# Redesigning a Helical Minibinder for a DUF861 Domain Protein, One Variant at a Time

The target is a DUF861 domain-containing protein from Mycolicibacterium.

Target sequence: MNSLICMTTLLASANDVTFDLADYDSGNGIPPVKVGIQELEKVNSTTVGVWEVHPGVLVGVPDTEEVFIVISGDATITSAGDAEPIVVGPGSVIRLKVGQETRWDVRETVRKFWVHA

Starting binder, and the first baseline: QTKMKREVEEVKEEVDSYGPKVDEKVRKAYIVLMAGQGYSEKDLKDLQDAMKEFKKKQAKKNNQ

In silico complex, binder last:
């Protein structure tokens, strides 16, 4: 009698992921910063992966709902709707909402594991 | 926003179908579009243009 075999998948060791880096231009006179991204898996409409940004400034407006955990690094996240800027480092868990303009001031290269839904 | 997401998914699928064969210009434009904290019309256009250029070069090579 044969049955389906369900196996565990090691998608990555997140600290060991290597990135092909590109220069991201936030515009408005902000110097470009090095960024990388790697999707690890898609489960139905949910995607997960890793992202890396090097020191500098990045400004974006999310198109998807996101939750992330910072694996490493040091940065400040600023959004107009927040009462105060948020300092993030290893272990920080953050929710970003669709349409929420967000500024990253990166002091030490940030690596995060993200979930997009 | 919905139109933007559909166009991004379409170009992402196209890039994925070529896999490692895409050139550096496509790879960098893809990273820029996907790594931004939100999709930019400029970045999407840059990737679409890079893909058109890449496919044109591939067609020329095949017609040798």
């Amino acid at each position: 009698m044969n049955s389906l075999i369900c196996m565990t998948t090691l998608l990555a060791s997140a600290n060991d992921v290597t990135f092909d880096l590109a220069d991201y231009d936030s515009g408005n006179g902000i110097p470009p910063v090095k960024v990388g991204i790697q999707e690890l898996e898609k489960v139905n409409s949910t995607t997960v992966g890793v992202w890396e940004v090097h020191p500098g400034v990045l400004v974006g407006v999310p198109d998807t709902e996101e939750v992330f955990i910072v694996i490493s690094g040091d940065a400040t996240i600023t959004s107009a709707g927040d009462a105060e800027p948020i300092v993030v480092g290893p272990g920080s868990v953050i929710r970003l909402k669709v349409g929420q303009e967000t500024r990253w001031d990166v002091r030490e290269t940030v690596r995060k594991f993200w979930v997009h839904a | 926003q919905t139109k933007m997401k559909r166009e991004v998914e379409e170009v992402k699928e196209e890039v994925d179908s070529y896999g490692p064969k895409v050139d550096e210009k496509v790879r960098k434009a893809y990273i820029v579009l996907m790594a931004g904290q939100g999709y930019s019309e400029k970045d999407l256009k840059d990737l679409q243009d890079a893909m058109k250029e890449f496919k044109k070069k591939q067609a020329k090579k095949n017609n040798q």

Every structure and every binding outcome below is computed, read from a structure prediction model's scoring of the interface; none is a laboratory measurement.

## 1. K to D at position 28

K28 sits on the binder's second helix. Its side chain forms a salt bridge with the target's D20, hydrogen-bonds to the backbone of L21 and lies against A22. The replacement swaps a long, positive side chain for a short, negative one.

K to D at position 28 is predicted to render the binder much less potent at binding the target than the baseline, which stays in place. The model no longer settles on a binding pose, so no new contacts can be read. A likely reason is charge: an aspartate here would face D20 with the same sign.

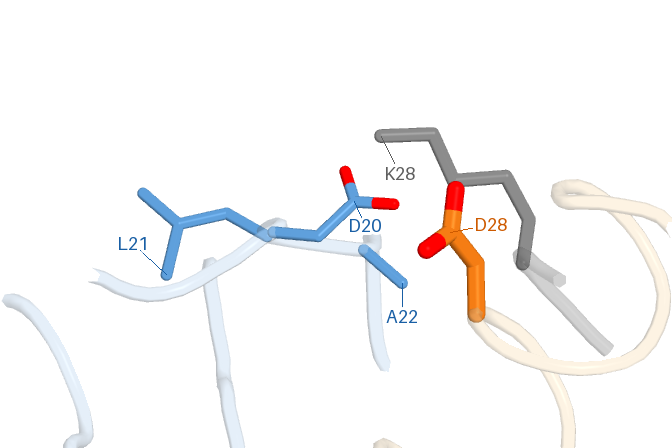
K28D on the binder, with target residues D20, L21 and A22; the old side chain is gray, the new one orange and the target blue, and the variant is laid onto the baseline's pose. Here and below, any dashes link polar atoms that lie close in one sampled model; the text counts only contacts that most of the models share.

## 2. E to K at position 13, I to Y at position 31, M to K at position 34

E13, on the first helix, has no steady contact with the target. I31, in the middle of helix 2, rests against D20, A22 and V35 of the target. M34, near the end of that helix, only grazes I37.

Together, these replacements are predicted to weaken affinity for the target, and the baseline is kept. Again no reliable pose emerges. One plausible factor is the lysine at 34, which would bring a charge towards the nonpolar I37, but the three changes cannot be separated.

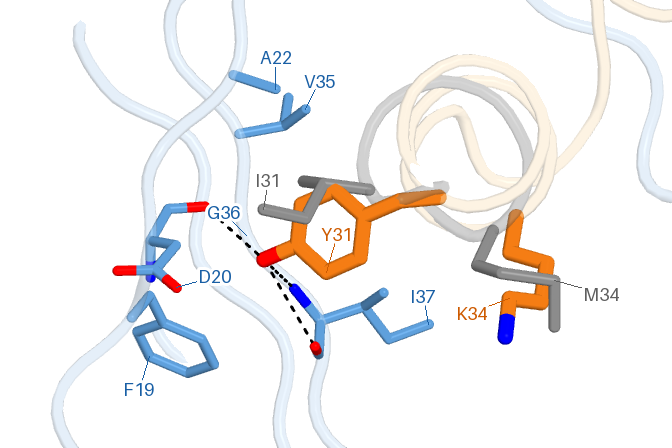
I31Y and M34K on the binder, with target residues F19, D20, A22, V35, G36 and I37.

## 3. A to L at position 35, G to P at position 38

A35 is a small residue near the end of helix 2. It nestles against the target's V35 and I37, and its backbone hydrogen-bonds to W51. G38, in the loop that follows, lies lightly against V61, P62 and D63.

Within the binding region, this pair is predicted to strongly disfavor binding to the target, so the baseline is unchanged. The model gives no trustworthy placement for either new residue. Leucine is bulkier than alanine and proline is more rigid than glycine, so crowding or a stiffened loop could be to blame; the trial can't say which.

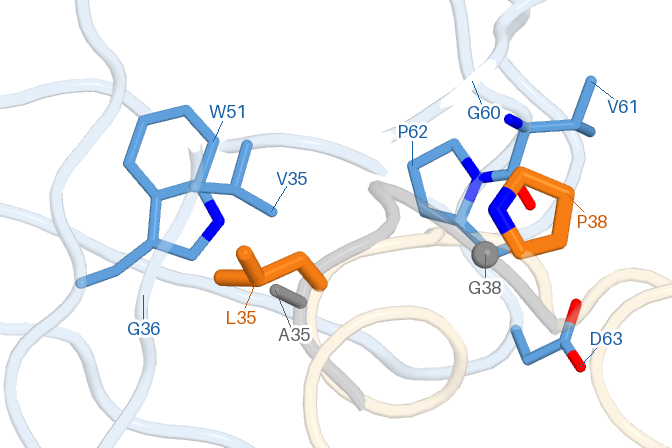
A35L and G38P on the binder, laid onto the baseline's pose, with target residues V35, G36, W51, G60, V61, P62 and D63.

## 4. R to K at position 27, V to F at position 32

Both positions are on helix 2. R27 forms a salt bridge with the target's D20, and V32 sits against Y24. The first replacement keeps the positive charge; the second puts a large aromatic ring where a compact side chain was.

As far as binding the target goes, the pair is predicted to be strongly detrimental, and the baseline holds. The predicted interface loses its definition. Since lysine could still pair with D20, the added bulk of phenylalanine is the more obvious suspect, though neither change is tested alone.

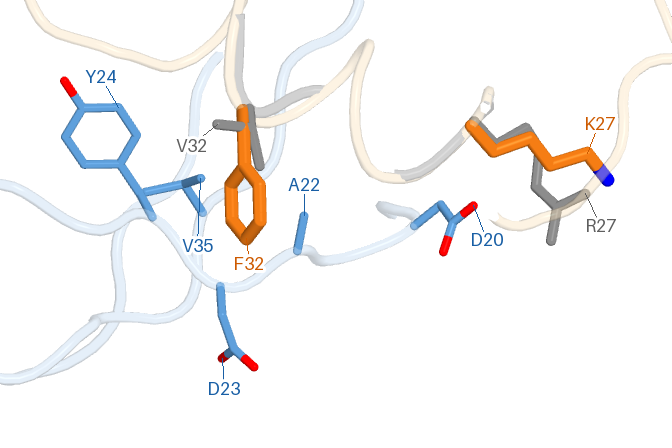
R27K and V32F on the binder, laid onto the baseline's pose, with target residues D20, A22, D23, Y24 and V35.

## 5. Q to E at position 58

Q58 is on the third helix, with no steady contact to the target. The replacement turns a neutral side chain into a negative one of similar size.

It is predicted to render the binder more potent at binding the target than the baseline, and this variant becomes the new baseline. E58 itself still has no steady contact with the target. The one recorded gain is elsewhere: the binder's M34 now sits firmly against I37. The contacts don't show how a change at 58 would bring that about.

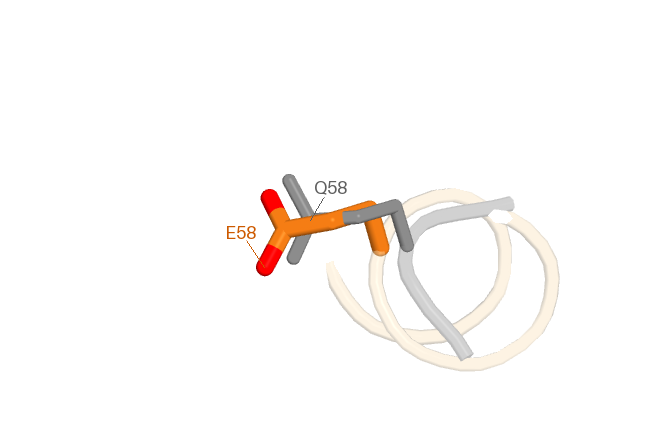
Q58E on the binder's third helix, with no target residue close enough to be drawn.

## 6. M to F at position 34

M34 now rests against the target's I37. The replacement exchanges a flexible nonpolar side chain for a rigid aromatic one.

Here the prediction is that M to F at position 34 greatly weakens affinity for the target, and the baseline keeps its methionine. Yet F34 occupies much the same place, still against I37. The listed contacts don't explain the drop.

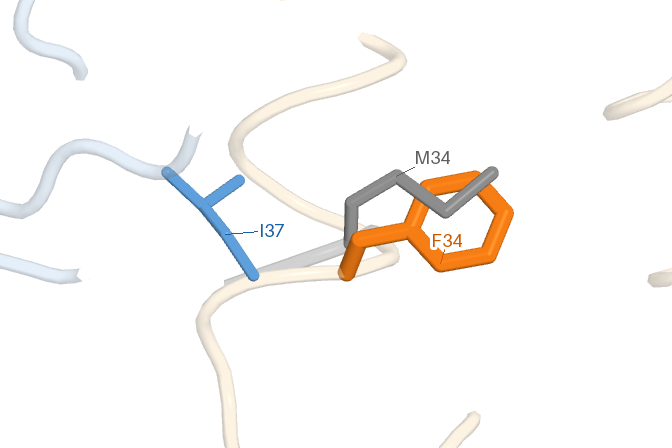
M34F on the binder, with target residue I37.

## 7. M to F at position 34, Y to K at position 39

The same phenylalanine returns, this time with a change in the loop after helix 2. There, Y39 makes a backbone hydrogen bond to the target's D63.

This pair, within the binding region, is predicted to favor binding to the target, and it is carried forward as the new baseline. F34 again sits against I37. K39 keeps the backbone hydrogen bond and adds a salt bridge with D63, while K28 loses its salt bridge with D20. Because the previous variant had F34 without K39, the comparison credits the lysine with the recovery, at least alongside F34. The opposite charges of K39 and D63 offer a likely reason.

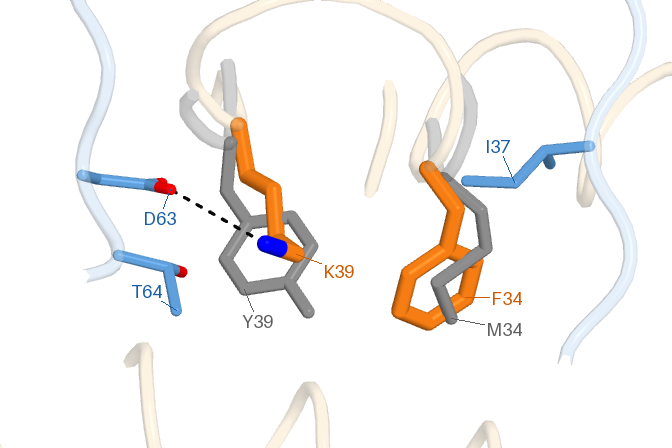
M34F and Y39K on the binder, with target residues I37, D63 and T64.

## 8. E to K at position 24, G to Q at position 38

E24, early in helix 2, has no steady contact with the target. G38 lies lightly against Y24, V61, P62 and D63. Both replacements introduce longer side chains, and the first also reverses a charge.

As far as binding the target goes, the pair is predicted to be detrimental, so the baseline remains. K24 finds no steady partner. Q38 settles against V61, but Q37 trades its backbone pairing with V61 for one with D63, and K28 and V32 lose their contacts with A22 and Y24. A longer side chain at 38 may shift the loop enough to cost those helix contacts.

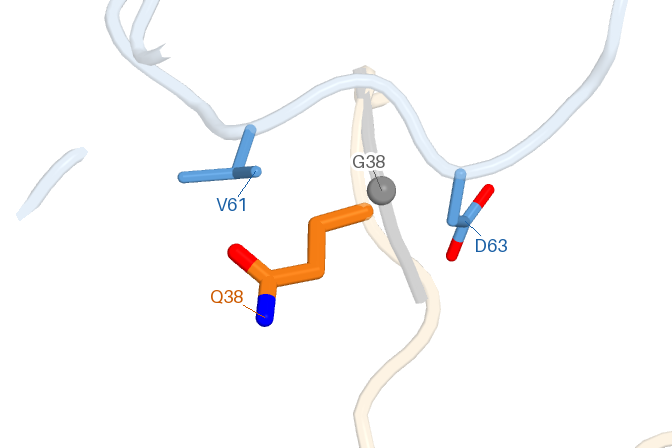
G38Q on the binder, with target residues V61 and D63.

## 9. Y to K at position 30, G to P at position 36

Y30, on helix 2, has no steady contact with the target. G36, where the helix gives way to the loop, only brushes Y24.

These two changes are predicted to render the binder much less potent at binding the target than the baseline, which is retained. No dependable pose is found. Proline is less flexible than glycine and lacks a backbone N–H, so it may disturb this turn, but the lysine at 30 can't be ruled out as a cause.

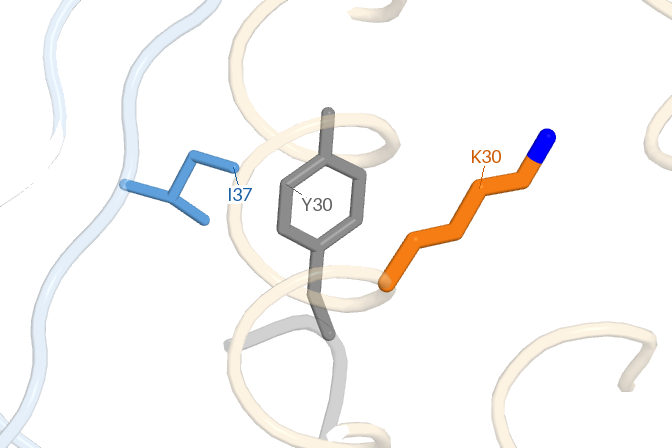
Y30K on the binder, laid onto the baseline's pose, with target residue I37.

## 10. Y to I at position 30, F to I at position 34, G to R at position 38

Y30 still has no steady target contact, F34 rests against I37, and G38 lies close to Y24, V61, P62 and D63. The replacements remove two aromatic rings and put a long, positive side chain in the loop.

The computed effect of the trio is to weaken affinity for the target severely, and the baseline stands. The model can't place the variant with confidence. Arginine's charge could in principle suit D63, so bulk at 38 or the loss of the F34 ring may matter more; the combination leaves this open.

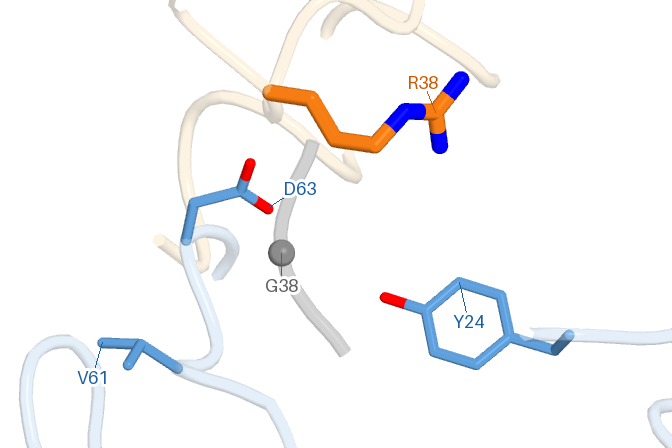
G38R on the binder, laid onto the baseline's pose, with target residues Y24, V61 and D63.

## 11. V to F at position 32, A to K at position 35

V32 sits against Y24. A35 lies against V35 and I37, with its backbone hydrogen-bonded to W51. Phenylalanine enlarges the first side chain, and lysine makes the second both long and charged.

Within the binding region, this pair is predicted to disfavor binding to the target strongly, leaving the baseline as it was. The modelled complex offers no contacts worth reading. Lysine's length and charge look ill-suited to the nonpolar surroundings of A35, although V32F could contribute as well.

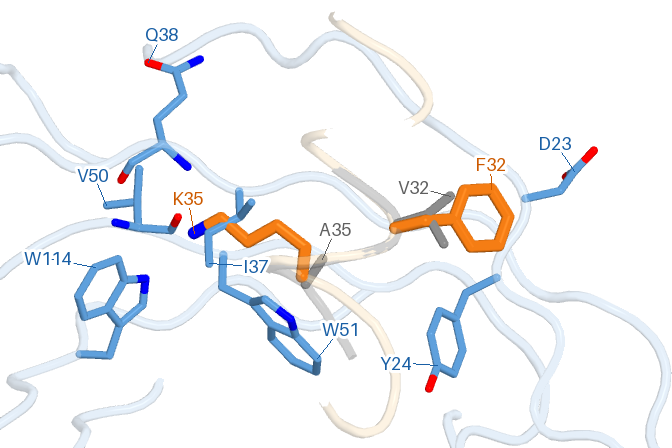
V32F and A35K on the binder, laid onto the baseline's pose, with target residues D23, Y24, I37, Q38, V50, W51 and W114.

## 12. E to K at position 24, Q to G at position 37, G to Q at position 38

Two replacements from an earlier variant, K24 and Q38, come back with a third. Q37 lies against the target's L58, G60, P62 and W104, and its backbone pairs with V61. Glycine removes that side chain altogether.

As far as binding the target goes, the trio is predicted to be beneficial, and it becomes the new baseline. G37 keeps only light contact with V61, P62 and D63, but G36 and Q38 both form backbone hydrogen bonds with V61, and Q38 also rests against it. On the helix, K28 loses its hydrogen bond to L21, while V32 and F34 lose their close contacts. K24 and Q38 without G37 were predicted to be worse, so glycine at 37 makes the difference in this setting, perhaps because its small size lets the loop sit closer to V61.

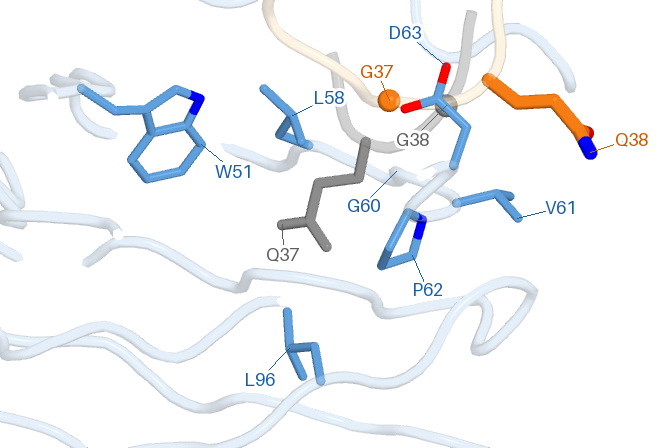
Q37G and G38Q on the binder, with target residues W51, L58, G60, V61, P62, D63 and L96.

## 13. K to D at position 12

K12, on the first helix, forms a salt bridge with the target's E39. The replacement reverses its charge.

K to D at position 12 is expected to render the binder much less potent at binding the target than the baseline, which stays. The pose is lost. As at position 28, the likely reason is like charges meeting: aspartate would face E39.

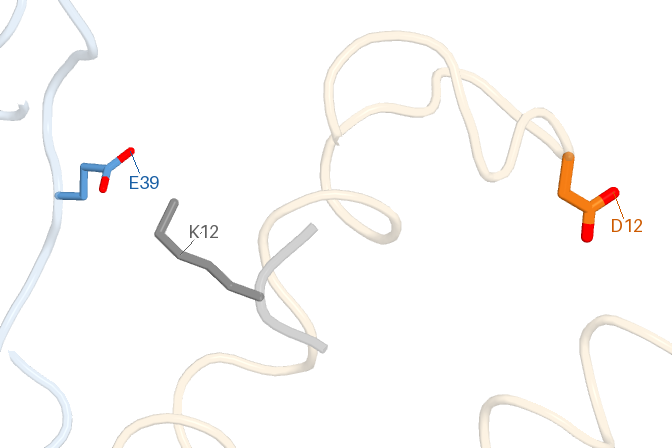
K12D on the binder, laid onto the baseline's pose, with target residue E39.

## 14. F to L at position 34, G to A at position 37, K to E at position 39

F34 now touches I37 only lightly, G37 lies near V61, P62 and D63, and K39 holds its salt bridge with D63.

The model's verdict is that these replacements together sharply weaken affinity for the target, and the baseline is kept. None of the three new residues can be placed reliably. Glutamate at 39 would set a negative charge beside D63, which is the clearest problem on chemical grounds, but the trial doesn't isolate it.

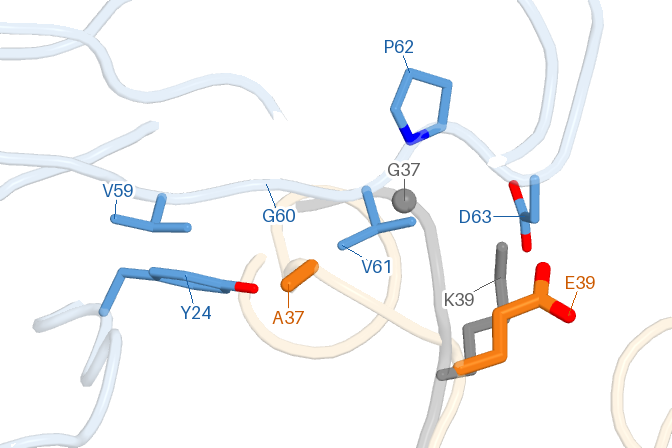
G37A and K39E on the binder, laid onto the baseline's pose, with target residues Y24, V59, G60, V61, P62 and D63.

## 15. R to Y at position 27, A to V at position 35

R27 lies against D20 and forms a salt bridge with it. A35 sits against V35, its backbone still bonded to W51. Tyrosine removes a positive charge, and valine adds modest bulk.

Within the binding region, the two changes are predicted to disfavor binding to the target by a wide margin, so the baseline is not replaced. No settled interface is left to inspect. Losing the charge opposite D20 is a reasonable explanation, with crowding at 35 as another.

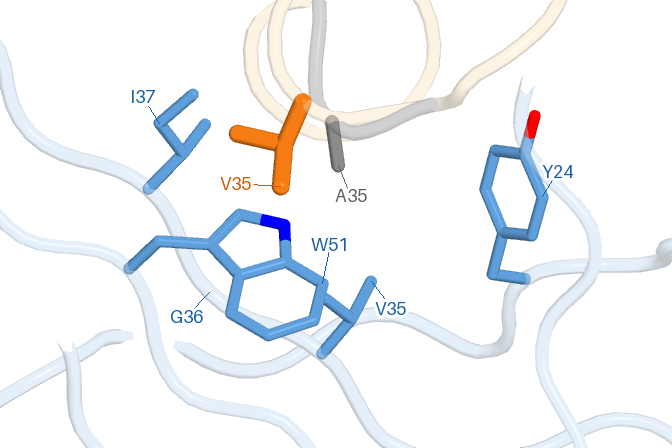
A35V on the binder, laid onto the baseline's pose, with target residues Y24, V35, G36, I37 and W51.

## 16. I to T at position 31, S to T at position 40

I31 has the broadest contact on helix 2, reaching D20, L21, A22, V35, G36 and I37. S40, in the loop, has no steady contact. Threonine at 31 is smaller and more polar than isoleucine.

As far as binding the target goes, the pair is predicted to be about neutral, and the baseline is left unchanged. T31 keeps A22, V35, G36 and I37 but gives up D20 and L21, while T40 still touches nothing steadily. K24 now reaches D20 and F34 rests against I37, which may offset the loss.

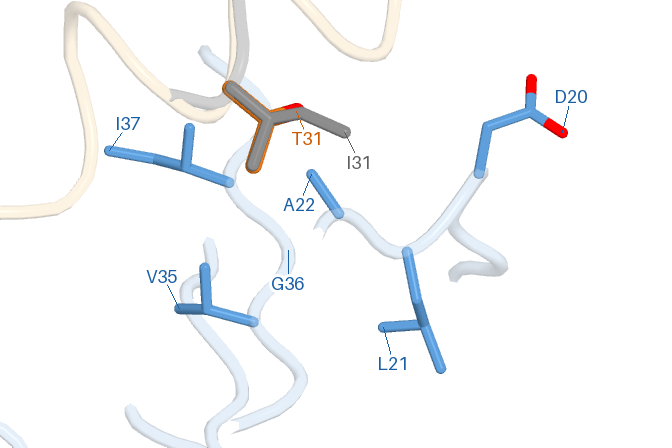
I31T on the binder, with target residues D20, L21, A22, V35, G36 and I37.

## 17. F to M at position 34, K to E at position 39

F34 makes light contact with I37, and K39 forms its salt bridge with D63. The replacements restore the starting methionine at 34 and reverse the charge at 39.

Together they are predicted to render the binder much less potent at binding the target than the baseline, which stands. No confident arrangement survives. Glutamate's like charge against D63 is again the likeliest reason, though the methionine changes at the same time.

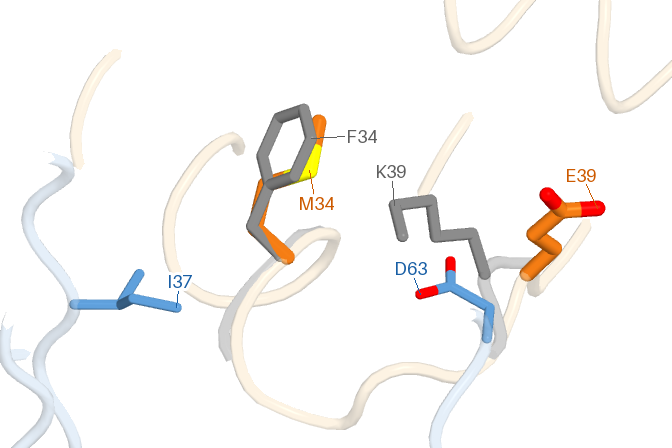
F34M and K39E on the binder, with target residues I37 and D63.

## What this target wants from a binder

The best design overall is the variant from trial 12, predicted to bind far better than the starting binder. It carries K24, F34, G37, Q38, K39 and E58.

Best design: QTKMKREVEEVKEEVDSYGPKVDKKVRKAYIVLFAGGQKSEKDLKDLQDAMKEFKKKEAKKNNQ

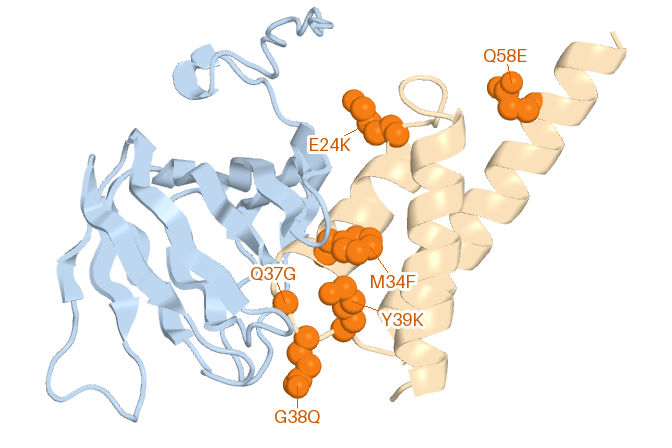
The whole complex, with the target in pale blue, the binder in pale orange and the side chains that differ from the start shown as orange spheres.

The predictions favor positive side chains opposite the target's acidic residues: K12 for E39, R27 for D20 and K39 for D63. K28 also began by pairing with D20, and in the best design it still rests against A22. Reversing the charge at 12 or 28 is heavily penalized on its own. Glutamate at 39 fares badly both times, though always with other changes. The binder's D16 remains close to E39 with the same charge, a weak spot no variant tests.

Between these charges, the helix needs a modest nonpolar surface. I31 covers the most ground, yet threonine is tolerated there alongside S40T. Position 35 appears to want a small residue: leucine, lysine and valine all appear in poorly predicted variants, each with a companion change. Phenylalanine at 32 shares that pattern. At 34, phenylalanine is favored only once lysine is at 39.

The loop seems to work mainly through its backbone, with G36 and Q38 pairing with V61. The predictions favor glycine at 37 when glutamine is at 38, and they give no support to proline at 36 or 38, with the caveat that each proline was tried in company. Whether any of these designs binds in reality is still unknown.